The target was nucleoside 2-deoxyribosyltransferase from the Microgenomates group, possibly a single domain of it.

Target sequence: MKIYFSAPISNVEKSAMDRYTLIVRTLKDLGHNILYDHLLNKNKEFLNRQTPKESLENQRLMTKRKNQADLIIIEASTPSFGIGQEIAYSLQNNKQVIILYLKGHKPHILQDEGQDLLFIHEYSLQDLSGTLSEAIEEAREKVDVRFNFYISPEIGRYLDWVSQTKKLPRSVFLRGLVEKHMRSDKEYKD

Starting minibinder: QDKRLEAAFFFMLAGFYYSLERGELTPEEYEKFKDFAKKFNSPSIQKLIEEAIKAYEEYKKKQ

Structure prediction before any mutation:
Amino acid sequence: MKIYFSAPISNVEKSAMDRYTLIVRTLKDLGHNILYDHLLNKNKEFLNRQTPKESLENQRLMTKRKNQADLIIIEASTPSFGIGQEIAYSLQNNKQVIILYLKGHKPHILQDEGQDLLFIHEYSLQDLSGTLSEAIEEAREKVDVRFNFYISPEIGRYLDWVSQTKKLPRSVFLRGLVEKHMRSDKEYKD
Amino acid sequence: QDKRLEAAFFFMLAGFYYSLERGELTPEEYEKFKDFAKKFNSPSIQKLIEEAIKAYEEYKKKQ
Repeated sequence: MKIYFSAPISNVEKSAMDRYTLIVRTLKDLGHNILYDHLLNKNKEFLNRQTPKESLENQRLMTKRKNQADLIIIEASTPSFGIGQEIAYSLQNNKQVIILYLKGHKPHILQDEGQDLLFIHEYSLQDLSGTLSEAIEEAREKVDVRFNFYISPEIGRYLDWVSQTKKLPRSVFLRGLVEKHMRSDKEYKD
Repeated sequence: QDKRLEAAFFFMLAGFYYSLERGELTPEEYEKFKDFAKKFNSPSIQKLIEEAIKAYEEYKKKQ
């Protein structure tokens, strides 16, 4: 998927910037195309020294990349006015939004899981890849083609066992099997 | 729809107070907050908006 990643970069600790880097790297390792603000690796001094022209050019680039994205992922462990603006903008443009926060940094006002197009997930560094995979698959179910077919009771029992054992929805496991076969099928290209 | 926009409002509100406490809230951010807040008529949200406006007026006096 084409994913735009966003997070607060003003007045954040280096550990937050390190987490953002790890999130982007993990998303790439999962096979996603990451569209993100190239300023994520810039320090506060650089951001404060931008001319009005440079600032406008960066805003235009970010808007273009957000419009190209299939999914918006936002790391919200640090409170930011810009996060709320980002969420509102993305929803108004019918983009799906995943919100991540680090364990122990739950946003104070957050009550329940997200609605249509808005998904909220707590993560730890240890479970980041699993959390991202789960969050993306939940968002994907709202854009993917629904396909239904009958399965034998034997297949049903196996899927239930796998789902319980691997902590995965049955649909996620099945889709993963088909995707693996697609990648190895020498007769299927493009 | 309203629940999704309410989530956006609450994240803006959290950021509003975070910036206010740190002395980093700009007049432009305040105006954007007020403009977005107009979308909500819930009494509980209106109370939160009124509290935020009062907090900004005190913050402005310290500037």

All structures and binding outcomes here were predicted by computer, and none was measured.

The first step was F10S, in the binder's first helix, where Phe10 had rested against the target's Ile109. The substitution ranked better, and the variant became the working design. Ser10 still met Ile109, although the binder's Phe11 lost touch with the target's Leu110. A small polar side chain may have let the helix sit more comfortably against this target loop.

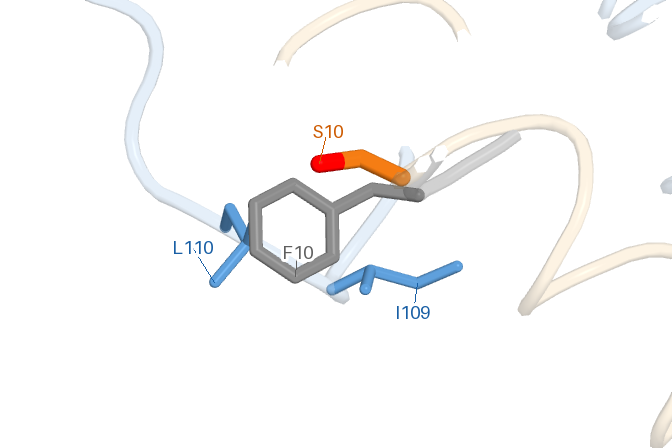
F10S beside target Ile109 and Leu110, with the old side chain in gray, the new one in orange and target residues in blue. In every panel, a dashed line is a polar contact in that particular model; the description keeps to bonds found in a majority of the models.

Next came A7F + F16I + L48E. Ala7 had grazed the target's Leu118 and Phe16 its Phe81, while Leu48, in the third helix, had no consistent target contact. The combination was computed to be unfavorable and was dropped. Phe7 reached the target's Ile87, Ile99, Leu110, Leu118 and Ile120, Ile16 leaned on Phe81, and Glu48 stayed clear. The binder's Phe11 shifted from Ile99 toward Pro79, Ser80 and Ile83, and its second helix lost contacts. The new ring may have displaced Phe11, though no single substitution could be blamed.

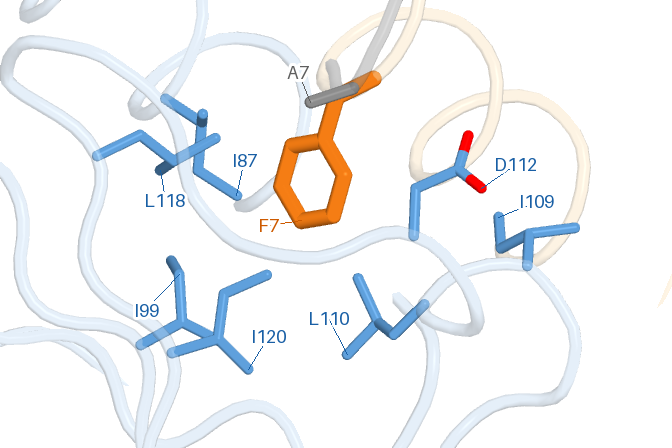
A7F among target Ile87, Ile99, Ile109, Leu110, Asp112, Leu118 and Ile120.

In E6L + F16Y + K32R, Glu6 had lightly touched the target's Leu110, Phe16 had brushed Phe81, and Lys32, in the second helix, had lain against that same target ring. Together the substitutions ranked better, and all were carried forward. Leu6 now nestled against Leu110, while Tyr16 and Arg32 kept their predecessors' contacts. Replacing a charge with a hydrophobic side chain beside a leucine plausibly helped, but its contribution was not isolated.

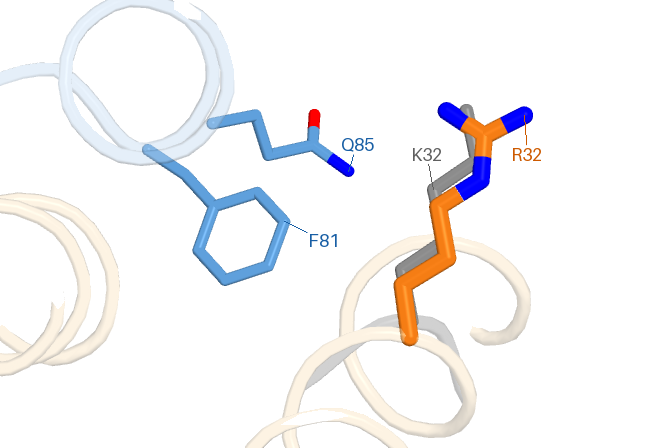
K32R near target Phe81 and Gln85.

S42D changed a loop serine that had no lasting contact with the target. This step was computed to be favorable, so Asp42 joined the working design. It also stayed off the target, but the binder's Arg4 gained a backbone hydrogen bond to the target's Gln115. Aspartate often caps the start of a helix and might have steadied the third one, although the contacts gave no direct explanation.

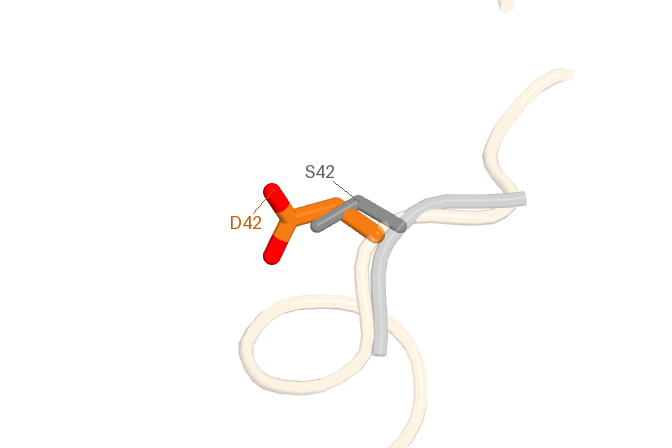
S42D, with no target residue close enough to be drawn.

L48E was then tried alone, at a leucine that now just reached the target's Leu110. It ranked far worse and was discarded. Glu48 made the same glancing contact, while the binder's Arg4 gained the target's Leu117 and Arg22 lost the target's Asn11. Such modest changes hardly explained the size of the setback. Leu48 may have fitted a hydrophobic space between the binder's helices, where a charge would be costly.

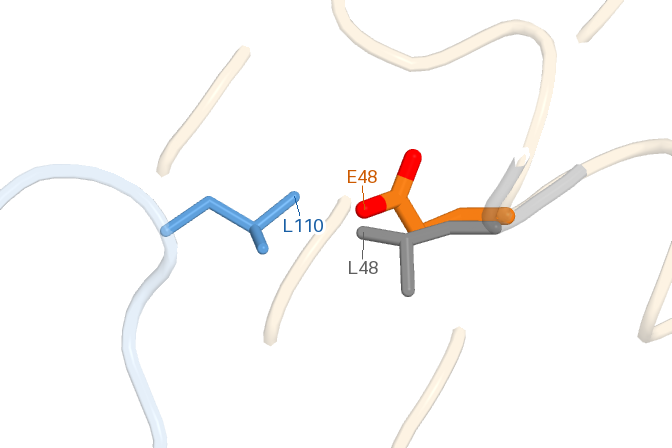
L48E beside target Leu110.

The following step was A8Q + A14Y + E24H. Ala8 had sat against the target's helical Ile87 and Ala88, Ala14 had skimmed Pro79, and Glu24, in a loop, had hydrogen-bonded to the target's Asn11. The set was computed to be strongly unfavorable and was not kept. No reliable bound arrangement emerged, so new contacts could not be read. Enlarging the alanines could have crowded the interface, and histidine could have lost the hydrogen bond, but these possibilities were not separated.

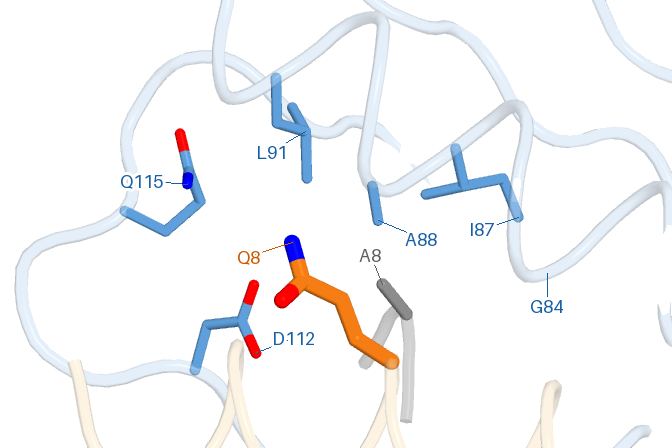
A8Q laid onto the earlier design's pose, near target Gly84, Ile87, Ala88, Leu91, Asp112 and Gln115.

A7F returned on its own, now replacing an alanine whose backbone hydrogen-bonded to the target's Asp112. The variant ranked far worse, and Ala7 stayed. Phe7 lay against the target's Ile109, Gln115, Leu118 and Ile120, but the bond to Asp112 disappeared, as did the one between the binder's Arg4 and Gln115. The ring probably held the target loop away from the helix, trading well-placed hydrogen bonds for hydrophobic contact.

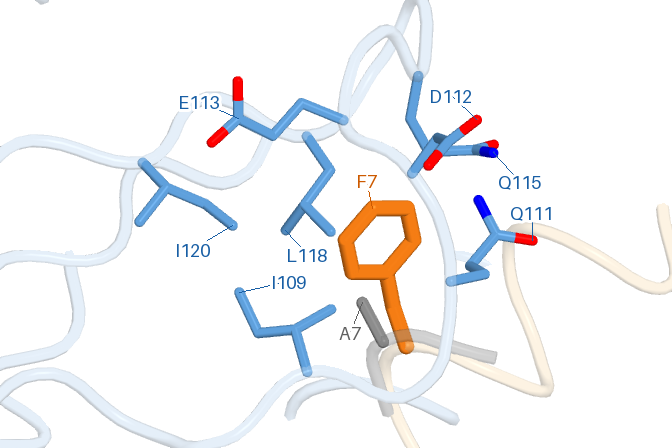
A7F with target Ile109, Gln111, Asp112, Glu113, Gln115, Leu118 and Ile120.

G15N gave a side chain to a first-helix position where glycine had lightly met the target's Pro79, Ser80 and Phe81. The substitution was computed to be highly unfavorable and was rejected. The model could not place this variant on the target with confidence. Glycine lets a helix approach another surface very closely, and there was probably no room for asparagine.

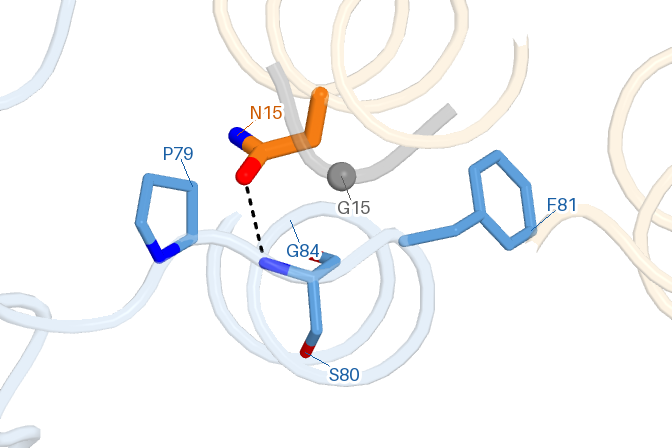
G15N facing target Pro79, Ser80, Phe81 and Gly84.

R4Y + F11Y + A14I altered the same helix. Arg4 had made its backbone hydrogen bond to the target's Gln115, Phe11 had been tucked among Ala76, Ile87, Ile99, Pro107 and Ile109, and Ala14 had grazed Pro79. This combination ranked much worse and was set aside. Again the bound structure was too uncertain to interpret. A hydroxyl in the hydrophobic pocket around Phe11 was one plausible cost and extra bulk at position 14 another, but neither was tested alone.

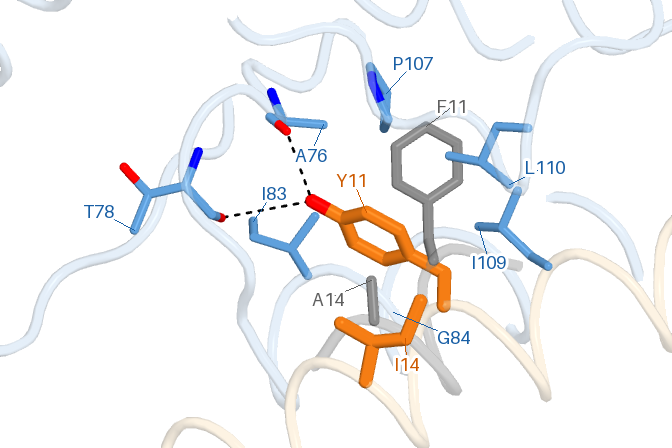
F11Y and A14I near target Ala76, Thr78, Ile83, Gly84, Pro107, Ile109 and Leu110.

With A7V, the alanine bonded through its backbone to the target's Asp112 grew by a smaller amount. The step was computed to be unfavorable, though less so than A7F alone, and the working design was unchanged. Val7 touched the target's Ile109 and Leu118, and the Asp112 bond was again missing. Both replacements suggested that this position needed to stay small for the target loop to reach the binder's backbone.

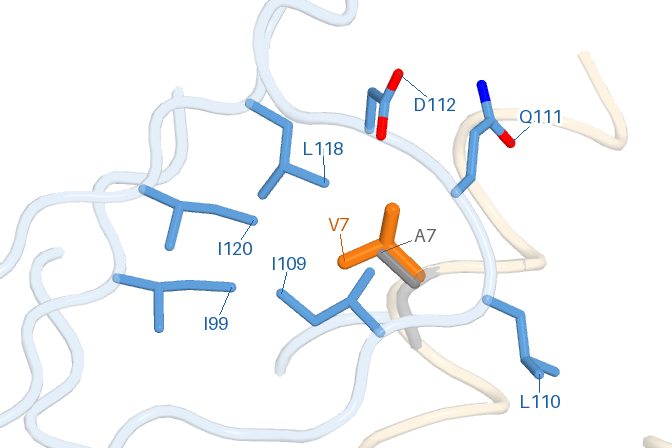
A7V among target Ile99, Ile109, Leu110, Gln111, Asp112, Leu118 and Ile120.

L48F put an aromatic ring in place of the leucine that brushed the target's Leu110. It ranked worse, so leucine was retained. Phe48 pressed more firmly on Leu110, which left the result unexplained by target contacts. Taken with the glutamate variant, it hinted that the binder's own packing preferred both the shape and the hydrophobicity of leucine.

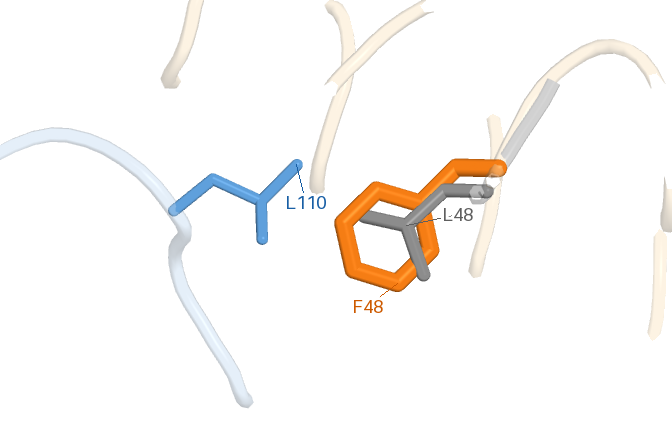
L48F next to target Leu110.

F9Y added a hydroxyl to a first-helix ring that had been resting on the target's Leu110. The computed effect was strongly unfavorable, and Phe9 remained. Tyr9 had no consistent target contact. The binder's Arg4 gained the target's Leu91, but Arg22, Glu29 and Phe36 lost the target's Asn11, Phe81 and Ala88, respectively. Losses so widely spread suggested that the hydroxyl had disturbed how the binder's helices sat together.

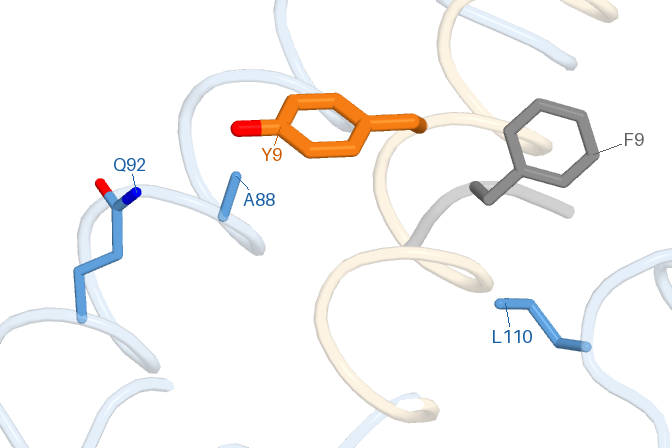
F9Y with target Ala88, Gln92 and Leu110.

L5Q replaced a leucine near the start of the first helix that had lain against the target's Leu91 and Gln92. The variant ranked worse and went no further. Gln5 met Ala88 instead. The binder's Arg4 gained a salt bridge to the target's Asp116 and contacts with Leu91 and Leu117, but gave up its hydrogen bond to Gln115. A polar amide was probably a poorer cover for Leu91 than leucine had been.

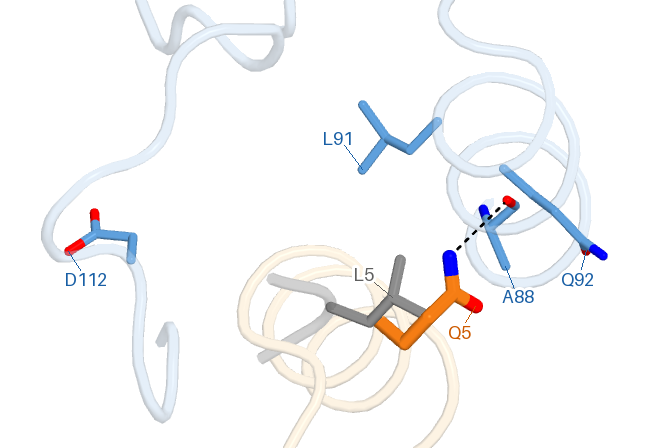
L5Q near target Ala88, Leu91, Gln92 and Asp112.

L25F enlarged a leucine in the loop after the first helix, which had made no regular contact with the target. This substitution was computed to be favorable and entered the working design. Phe25 reached the target's Phe81, and the binder's Tyr16 closed in on that ring too. Arg32 moved from Phe81 to the target's Gln85, while Phe9 lost Leu110. A fuller aromatic enclosure of Phe81 was the likely benefit.

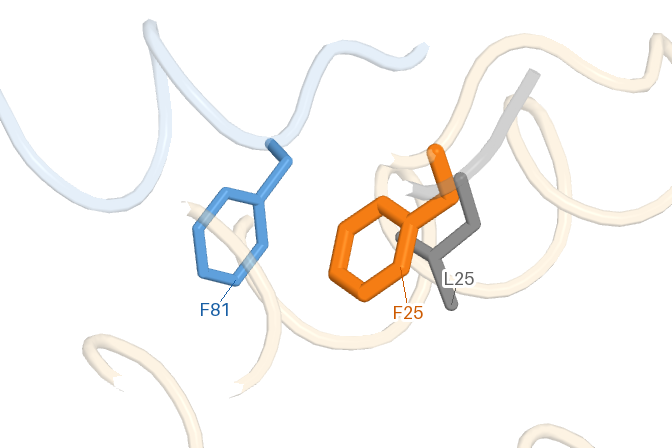
L25F beside target Phe81.

F33Y added a hydroxyl to a second-helix ring that also lay against the target's Phe81. It ranked far worse and was not adopted. Tyr33 kept that contact, but the binder's Lys3 lost a backbone hydrogen bond with the target's Glu113, Arg4 lost Gly114, and Leu6 lost Gln111. The hydroxyl may have been hard to bury and shifted the binder, though the contacts did not show how the effect traveled so far.

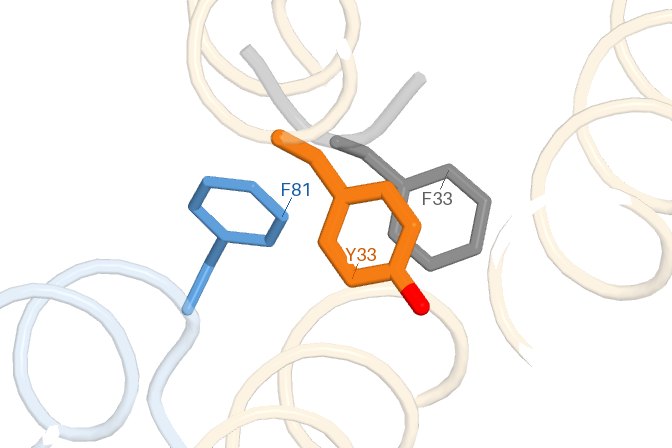
F33Y against target Phe81.

The best design overall carried E6L + F10S + F16Y + L25F + K32R + S42D. It ranked far better than the starting minibinder, and its interface was predicted with confidence.

Final sequence: QDKRLLAAFSFMLAGYYYSLERGEFTPEEYERFKDFAKKFNDPSIQKLIEEAIKAYEEYKKKQ

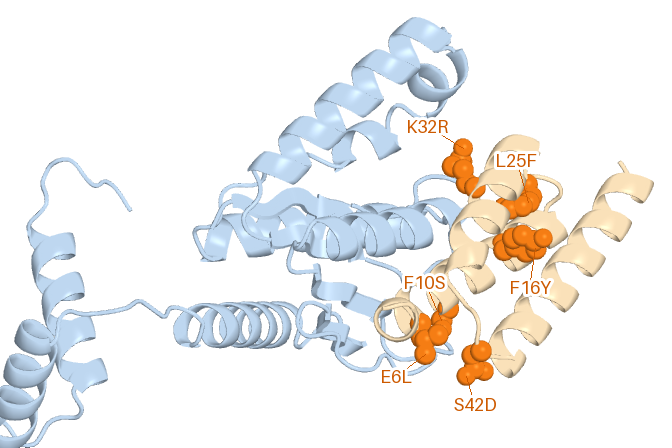
The whole final complex, with the target in pale blue, the binder in pale orange and side chains that differ from the start as orange spheres.

Against this target, the predictions favored a closely fitting first helix with hydrophobic anchors. The binder's Phe11 filled the pocket formed by the target's Ala76, Ile87, Ile99, Pro107 and Ile109, and Leu5 covered the target's Leu91. The binder's Met12, Tyr16, Phe25 and Phe33 surrounded the target's Phe81, while Phe36 rested on Ala88. At one edge, the binder's Tyr18 and Glu24 hydrogen-bonded to the target's Asn11.

The models also favored room for the target loop from Ile109 to Gln115, which formed backbone hydrogen bonds with the binder's Lys3, Arg4, Leu6 and Ala7. There, the binder's Ser10 bonded to the backbone of Leu110, and Lys3 made a salt bridge with Glu113. Binder positions 7 and 15 did best as alanine and glycine, and positions 8 and 14 probably needed to stay small too, although they were changed only in combinations. Off the main interface, aspartate was preferred at 42 and leucine at 48. The predictions argued against hydroxyls on Phe9 or Phe33, a polar replacement for Leu5, and bulk that gained hydrophobic contact at the expense of backbone hydrogen bonds.